# Nanobody swaps against ferrous iron transport protein A

Target, ferrous iron transport protein A: MSKRIVPLNCLPIGKKGKVVKLISEGIIRRRMLDIGLIPDTVVEAVQKSPSGDPTAYYIRGAVMALRSEEAGKILVEMA

Starting nanobody, numbered sequentially along its chain: EVQLVESGGGLVQAGGSLRLSCAASGFISDNAVLTWYRQAPGKEREWVAAIVSGGITIYADSVKGRFTISRDNSKNTVYLQMNSLKPEDTAVYYCNVFRRGRDGRYYDYWGQGTQVTVSS

This is the structural model for those sequences.
């Protein structure tokens, strides 16, 4: 079966994805790597805020809120 | 394995348009991630636009509404239509293909770039 690569902000609530690529460069890329968004890390979309943005994600044992524009630059592989 | 050749760059007046092409020598699956990046002199390379699985497109805020990324699977070609060009868009533009190889590992393939110069 072909695996799908989608932006993290397109991962439905309750679904998991494995990080494969960060398309951002420079300082933004370094920051995302530092919070644990490194290749092969499994992340789960947990809950949207009441206003719909940001969204909470499980990342390496912590819950982190990411805005849609931030999450949209993190590519994950879905089953 | 995949070689990429960008074309379509050049000198254009502000407000003008250019269409960049990126021809791939190998098959590009629908699951590959296709991205345009650019780098201006003395600056970090930055992403511009991407196509991911299912035809989802994403754009940097600086180009939304002006640039359109697309692909033609029959020609193994990625396009970047650039409208309403500004001097700030001056850069070398690079095509990138990101995909999973037969060994299960992910690979980035880069073209050599095409120069876009926007004069005022």

All structures and binding effects here are computed, and none is measured.

## 1. Ile58→Gln

The nanobody's Ile58, in CDR2, grazes target Pro7, Ile23 and Gly72. The mutant scores level with the parent sequence, the best design so far, and is not kept. Gln58 still brushes Pro7 and Gly72, while nanobody Val52 and Ile56 each lose a packing contact. This peripheral site seems to tolerate a neutral polar group.

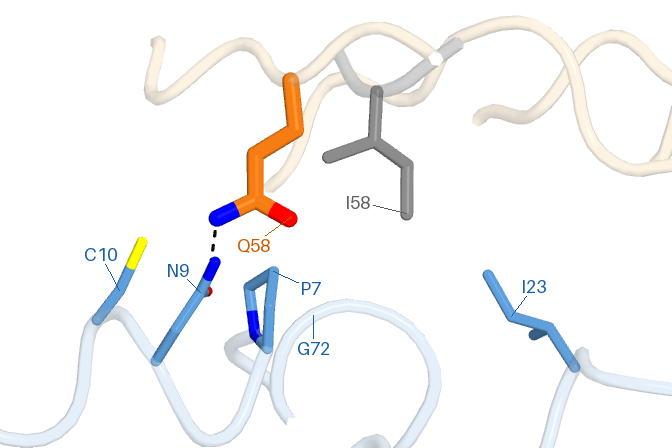
Ile58→Gln, old side chain gray and new orange, with target Pro7, Asn9, Cys10, Ile23 and Gly72 in blue. In every panel, a dashed line is a polar contact in that particular model; the description keeps to bonds found in a majority of the models.

## 2. Asn31→Asp

In CDR1, Asn31 hydrogen-bonds to target Ser2 and the backbone of Lys3. Predicted binding is about unchanged. Asp31 only skims target Lys3 and Ile5, so the lost hydrogen bonds appear dispensable.

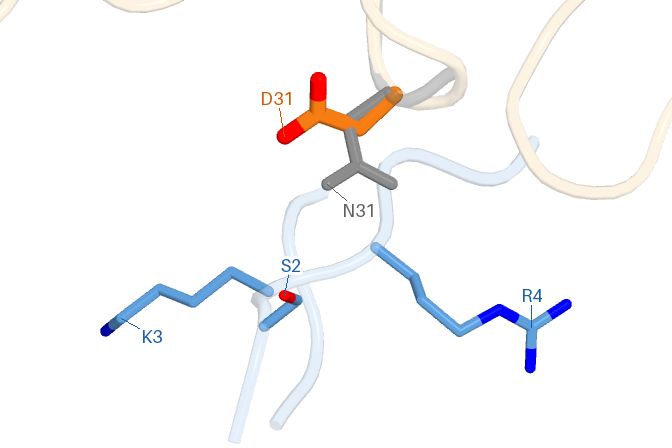
Asn31→Asp with target Ser2, Lys3 and Arg4.

## 3. Val33→Lys

Val33 of CDR1 rests against target Ile5 and Leu75. The swap is predicted to impair binding. No reliable pose emerges, plausibly because a long, charged side chain suits this hydrophobic patch poorly.

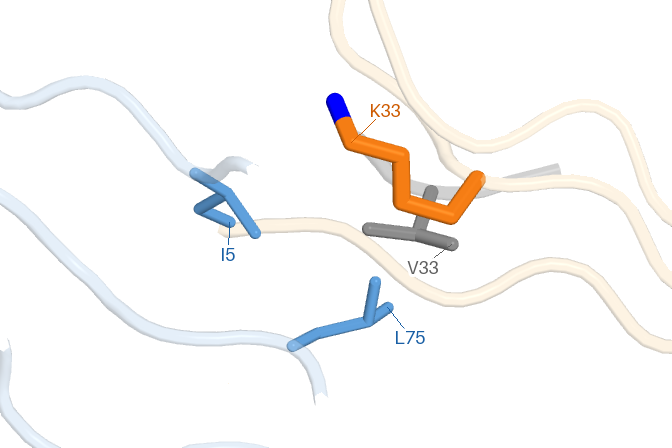
Val33→Lys with target Ile5 and Leu75.

## 4. Val52→Leu

Val52 in CDR2 contacts target Pro7 and Leu75. The mutant scores about the same as the parent sequence. Leu52 lies along target Ile5, Val6 and Pro7, but neighboring Ser53 loses its packing and a backbone hydrogen bond, which may cancel any gain.

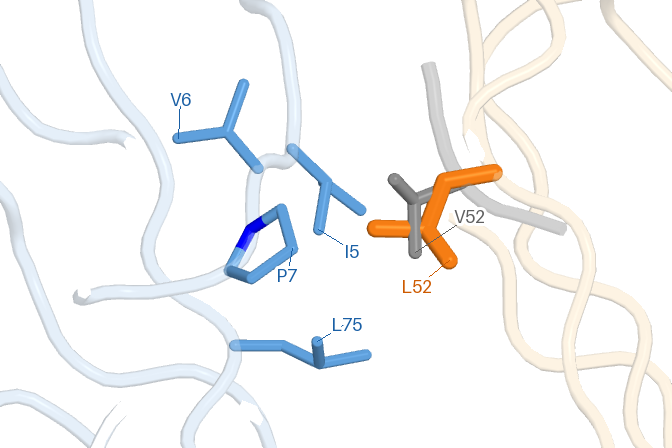
Val52→Leu with target Ile5, Val6, Pro7 and Leu75.

## 5. Phe98→Leu

The ring of Phe98, in CDR3, lies against target Val20 and Lys21. Little changes in predicted binding. Leu98 reaches only Lys21, and a new hydrogen bond from nanobody Asn96 to that lysine may compensate.

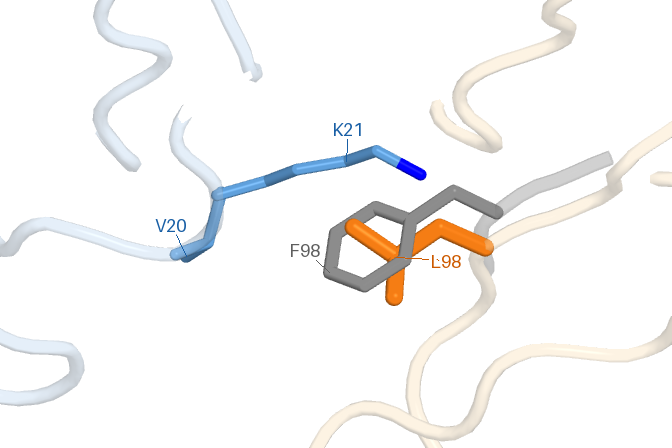
Phe98→Leu with target Val20 and Lys21.

## 6. Ser53→Ile

Ser53 in CDR2 sits against target Arg4 and Ile5 and hydrogen-bonds to the Ile5 backbone, partly through its own backbone. The swap is predicted to be neutral. Ile53 touches both residues without the hydrogen bonds, suggesting that nonpolar contact can stand in for them.

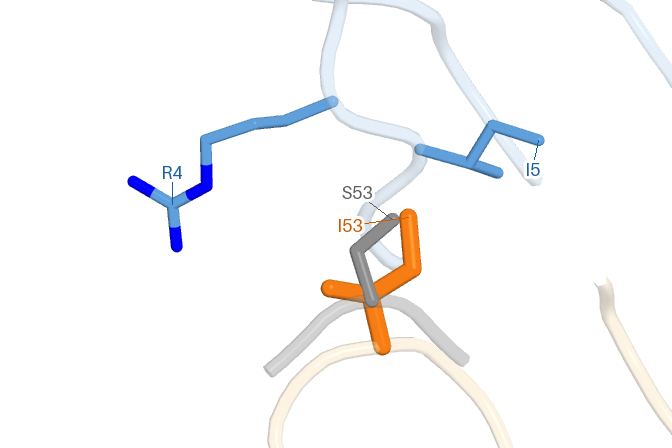
Ser53→Ile with target Arg4 and Ile5.

## 7. Val33→Gly

This swap removes the CDR1 side chain that meets target Ile5 and Leu75. The mutant is predicted to bind far worse, and its placement is uncertain. Glycine probably leaves the patch uncovered and may loosen the loop. Together with the lysine result, this points to a need for compact hydrophobic bulk.

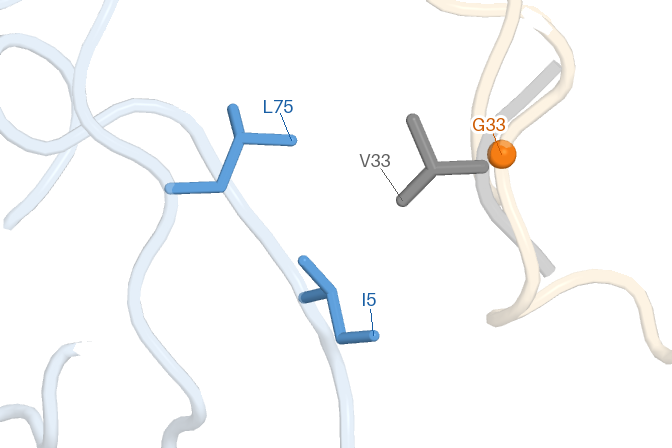
Val33→Gly, overlaid on the earlier pose, with target Ile5 and Leu75.

## 8. Arg100→Leu

Arg100 in CDR3 forms a salt bridge with target Glu77 and leans on Lys3, despite their like charges. The mutant scores far below the parent sequence. It yields no dependable pose. Leucine cannot pair with Glu77, and that loss likely outweighs any relief from repulsion.

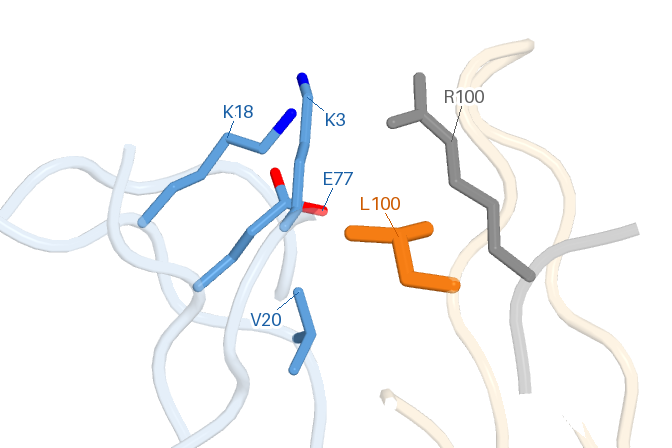
Arg100→Leu, overlaid on the earlier pose, with target Lys3, Lys18, Val20 and Glu77.

## 9. Ile56→Leu

Ile56 of CDR2 touches target Pro7. Predicted binding holds steady. Leu56 makes the same contact, so the branching of the side chain seems to matter little.

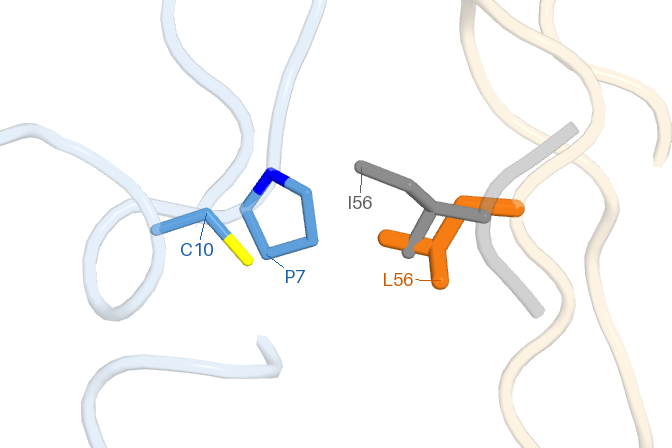
Ile56→Leu with target Pro7 and Cys10.

## 10. Asn31→Thr + Tyr106→His

Asn31 hydrogen-bonds to target Ser2 and Lys3, while Tyr106 in CDR3 covers target Ile5, Val20 and Glu77 and hydrogen-bonds to the last. Together the swaps are predicted to impair binding severely, leaving no trustworthy pose. The smaller, more polar histidine may cover the hydrophobic residues poorly, but neither swap is tested alone.

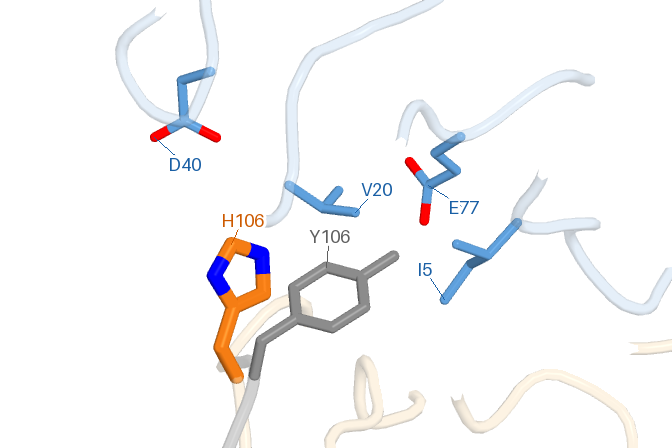
Tyr106→His, overlaid on the earlier pose, with target Ile5, Val20, Asp40 and Glu77.

## 11. Asn31→Leu

A nonpolar side chain replaces the amide that bonds to target Ser2 and Lys3. The score stays near that of the parent sequence. Leu31 instead rests on target Ser2 and Arg4, with small contact shifts elsewhere. As with aspartate, the original hydrogen bonds look optional.

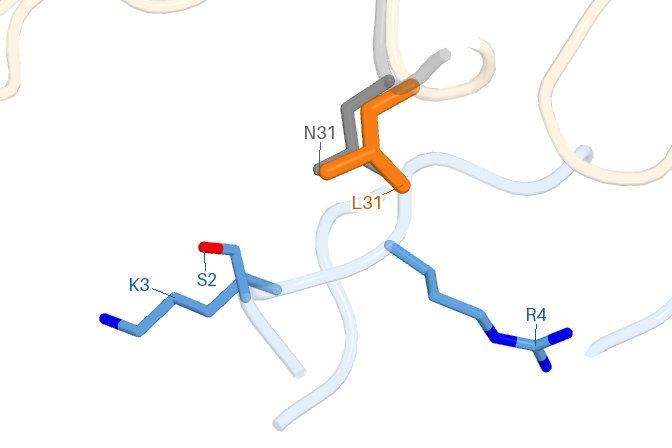
Asn31→Leu with target Ser2, Lys3 and Arg4.

## 12. Ile58→Glu

Ile58 has only glancing contact with target Pro7, Ile23 and Gly72. This mutant is predicted to bind worse. Its pose is unresolved, but because the similarly sized glutamine is tolerated, the negative charge is the likely cause.

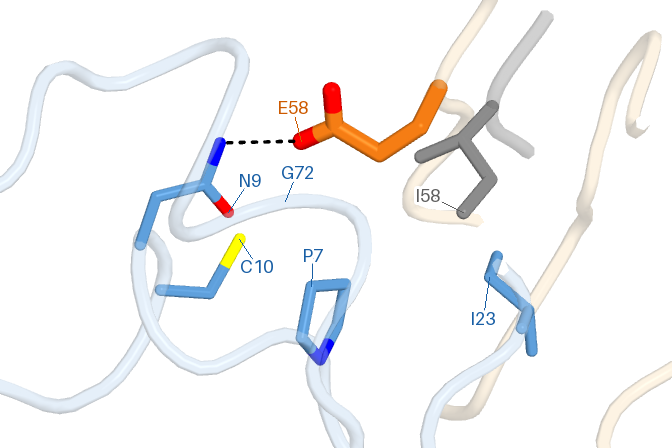
Ile58→Glu with target Pro7, Asn9, Cys10, Ile23 and Gly72.

## 13. Phe98→Glu

An acid replaces the ring lying on target Val20 and Lys21. The mutant scores on a par with the parent sequence, which is still the starting nanobody. Glu98 forms a salt bridge with Lys21. However, framework Arg45 loses its bridge to target Glu25, and framework Glu46 comes near that same acid, so gains and losses may balance.

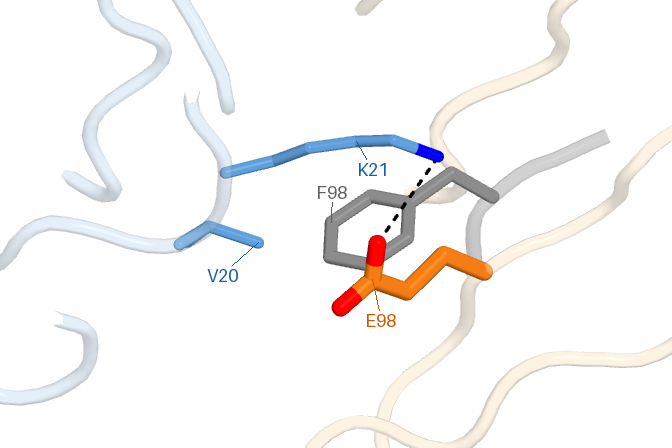
Phe98→Glu with target Val20 and Lys21.

## 14. Gly55→Asp

Gly55 in CDR2 has no lasting contact with the target. The swap is predicted to improve binding, and the mutant becomes the parent sequence. Asp55 just reaches target Arg4. Nanobody Val52 gains contact with target Ile5 and Val6, while Ser53 loses packing and a backbone hydrogen bond there. Attraction to Arg4 or a shift in the loop may help, though the contacts give no clear explanation.

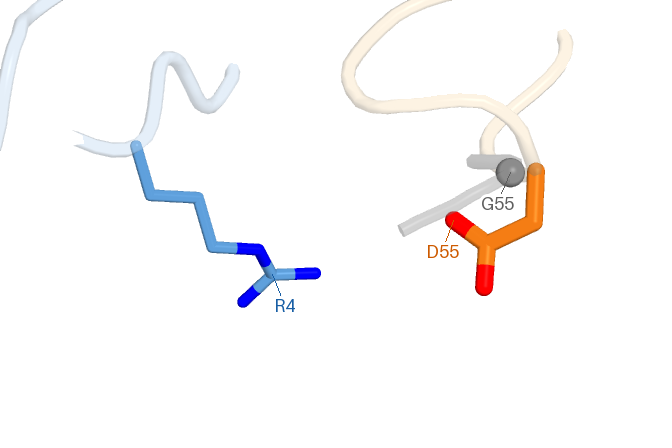
Gly55→Asp with target Arg4.

## 15. Phe98→Tyr

This swap adds a hydroxyl to the ring that meets target Val20 and Lys21. The mutant scores above the parent sequence and replaces it, carrying Asp55 along. Tyr98 stays against Lys21 and hydrogen-bonds to the Val20 backbone. Framework Trp47 gains contacts with target Ile23 and Glu25, and Ser53 recovers its backbone bond, although Val52 loses some packing. Pairing a ring with a hydrogen-bond donor may give tyrosine its edge over leucine and glutamate.

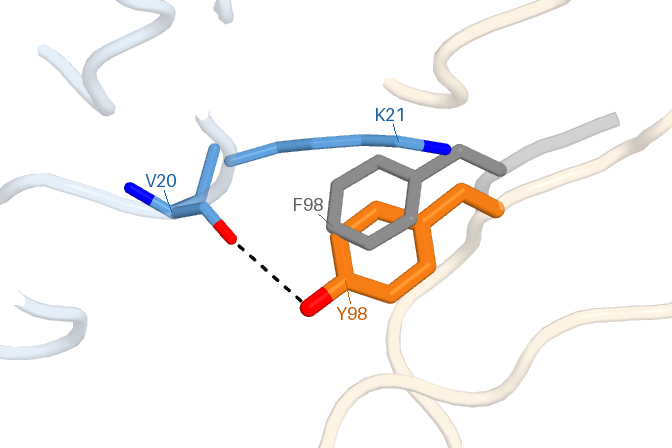
Phe98→Tyr with target Val20 and Lys21.

## 16. Ala50→Val + Tyr106→Trp

Ala50 in CDR2 makes no persistent target contact, while Tyr106 lies over target Ile5, Val20 and Glu77 and hydrogen-bonds to Glu77. The double mutant is predicted to bind better and becomes the parent sequence. Val50 reaches target Ile23, and Trp106 covers Ile5 and Val20 without the Glu77 bond. Nanobody Tyr98 loses its hydrogen bond and Asp108 its salt bridge to target Lys21, while Arg100 no longer sits close to the like charge of target Lys3. Added hydrophobic contact may outweigh the polar losses, but neither swap can be credited alone.

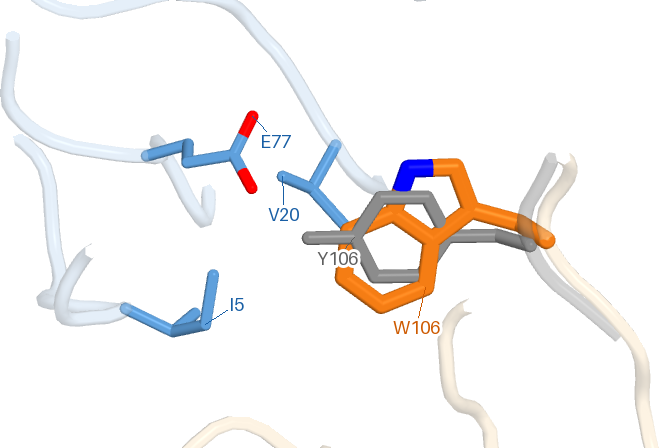
Tyr106→Trp with target Ile5, Val20 and Glu77.

## 17. Ser53→Tyr + Gly54→Tyr

In CDR2, Ser53 touches target Arg4 and Ile5 and bonds to the Ile5 backbone, while Gly54 has no stable target contact. The mutant scores below the parent sequence and is dropped. Tyr53 keeps the packing and one hydrogen bond but loses the backbone-to-backbone bond, and Tyr54 finds no steady partner. Asp55 gains a salt bridge to target Arg4, yet nanobody Asn31, Val52 and Ile58 lose packing. Two bulky rings may distort the loop, though their effects are not separated.

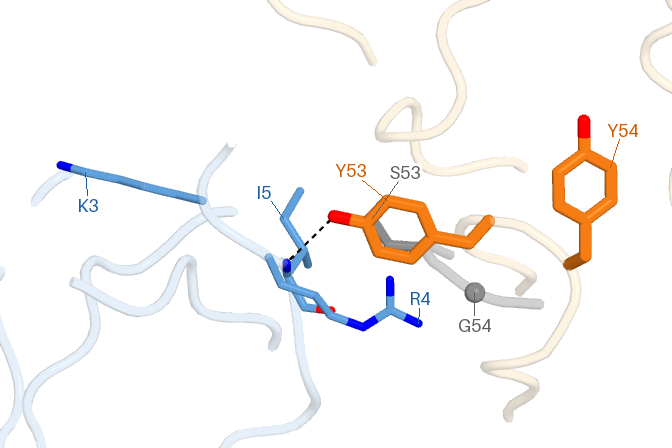
Ser53→Tyr + Gly54→Tyr, with the old binder overlaid on the new pose, beside target Lys3, Arg4 and Ile5.

## The best design and what the target favors

Mutant 16 is the best overall, carrying Ala50→Val + Gly55→Asp + Phe98→Tyr + Tyr106→Trp. It is predicted to bind far better than the starting nanobody, with a confidently modelled interface.

Final sequence: EVQLVESGGGLVQAGGSLRLSCAASGFISDNAVLTWYRQAPGKEREWVAVIVSGDITIYADSVKGRFTISRDNSKNTVYLQMNSLKPEDTAVYYCNVYRRGRDGRWYDYWGQGTQVTVSS

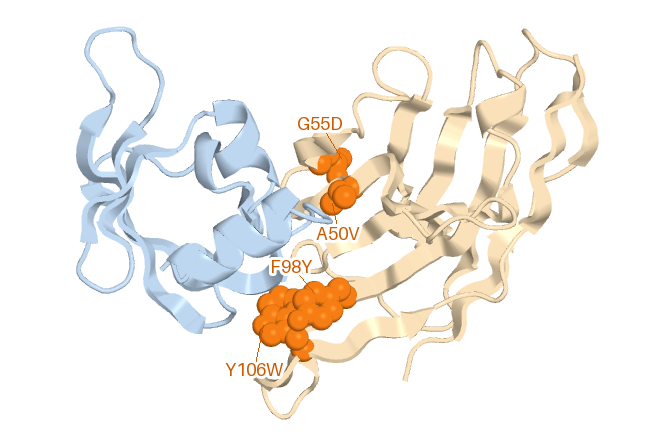
The final complex, target pale blue and nanobody pale orange, with side chains that differ from the start as orange spheres.

The predictions favor hydrophobic cover over the target's Ile5, Val20, Ile23 and Leu75. Nanobody position 33 suits a compact nonpolar side chain such as valine, and Val52 or a leucine there covers the nearby surface. Val50 and Trp106, favored as a pair, meet target Ile23 and the Ile5–Val20 patch, while framework Trp47 rests on target Ile23, Glu25 and Lys73.

Among polar features, the predictions favor Arg100 opposite target Glu77, tyrosine at 98 beside target Val20 and Lys21, and aspartate at 55 near target Arg4. Nanobody positions 31, 53 and 56 tolerate the single swaps tried, without gain.

The changes predicted to weaken binding, and so to avoid, are lysine or glycine at 33, leucine at 100, glutamate at 58, Thr31 combined with His106, and paired tyrosines at 53 and 54.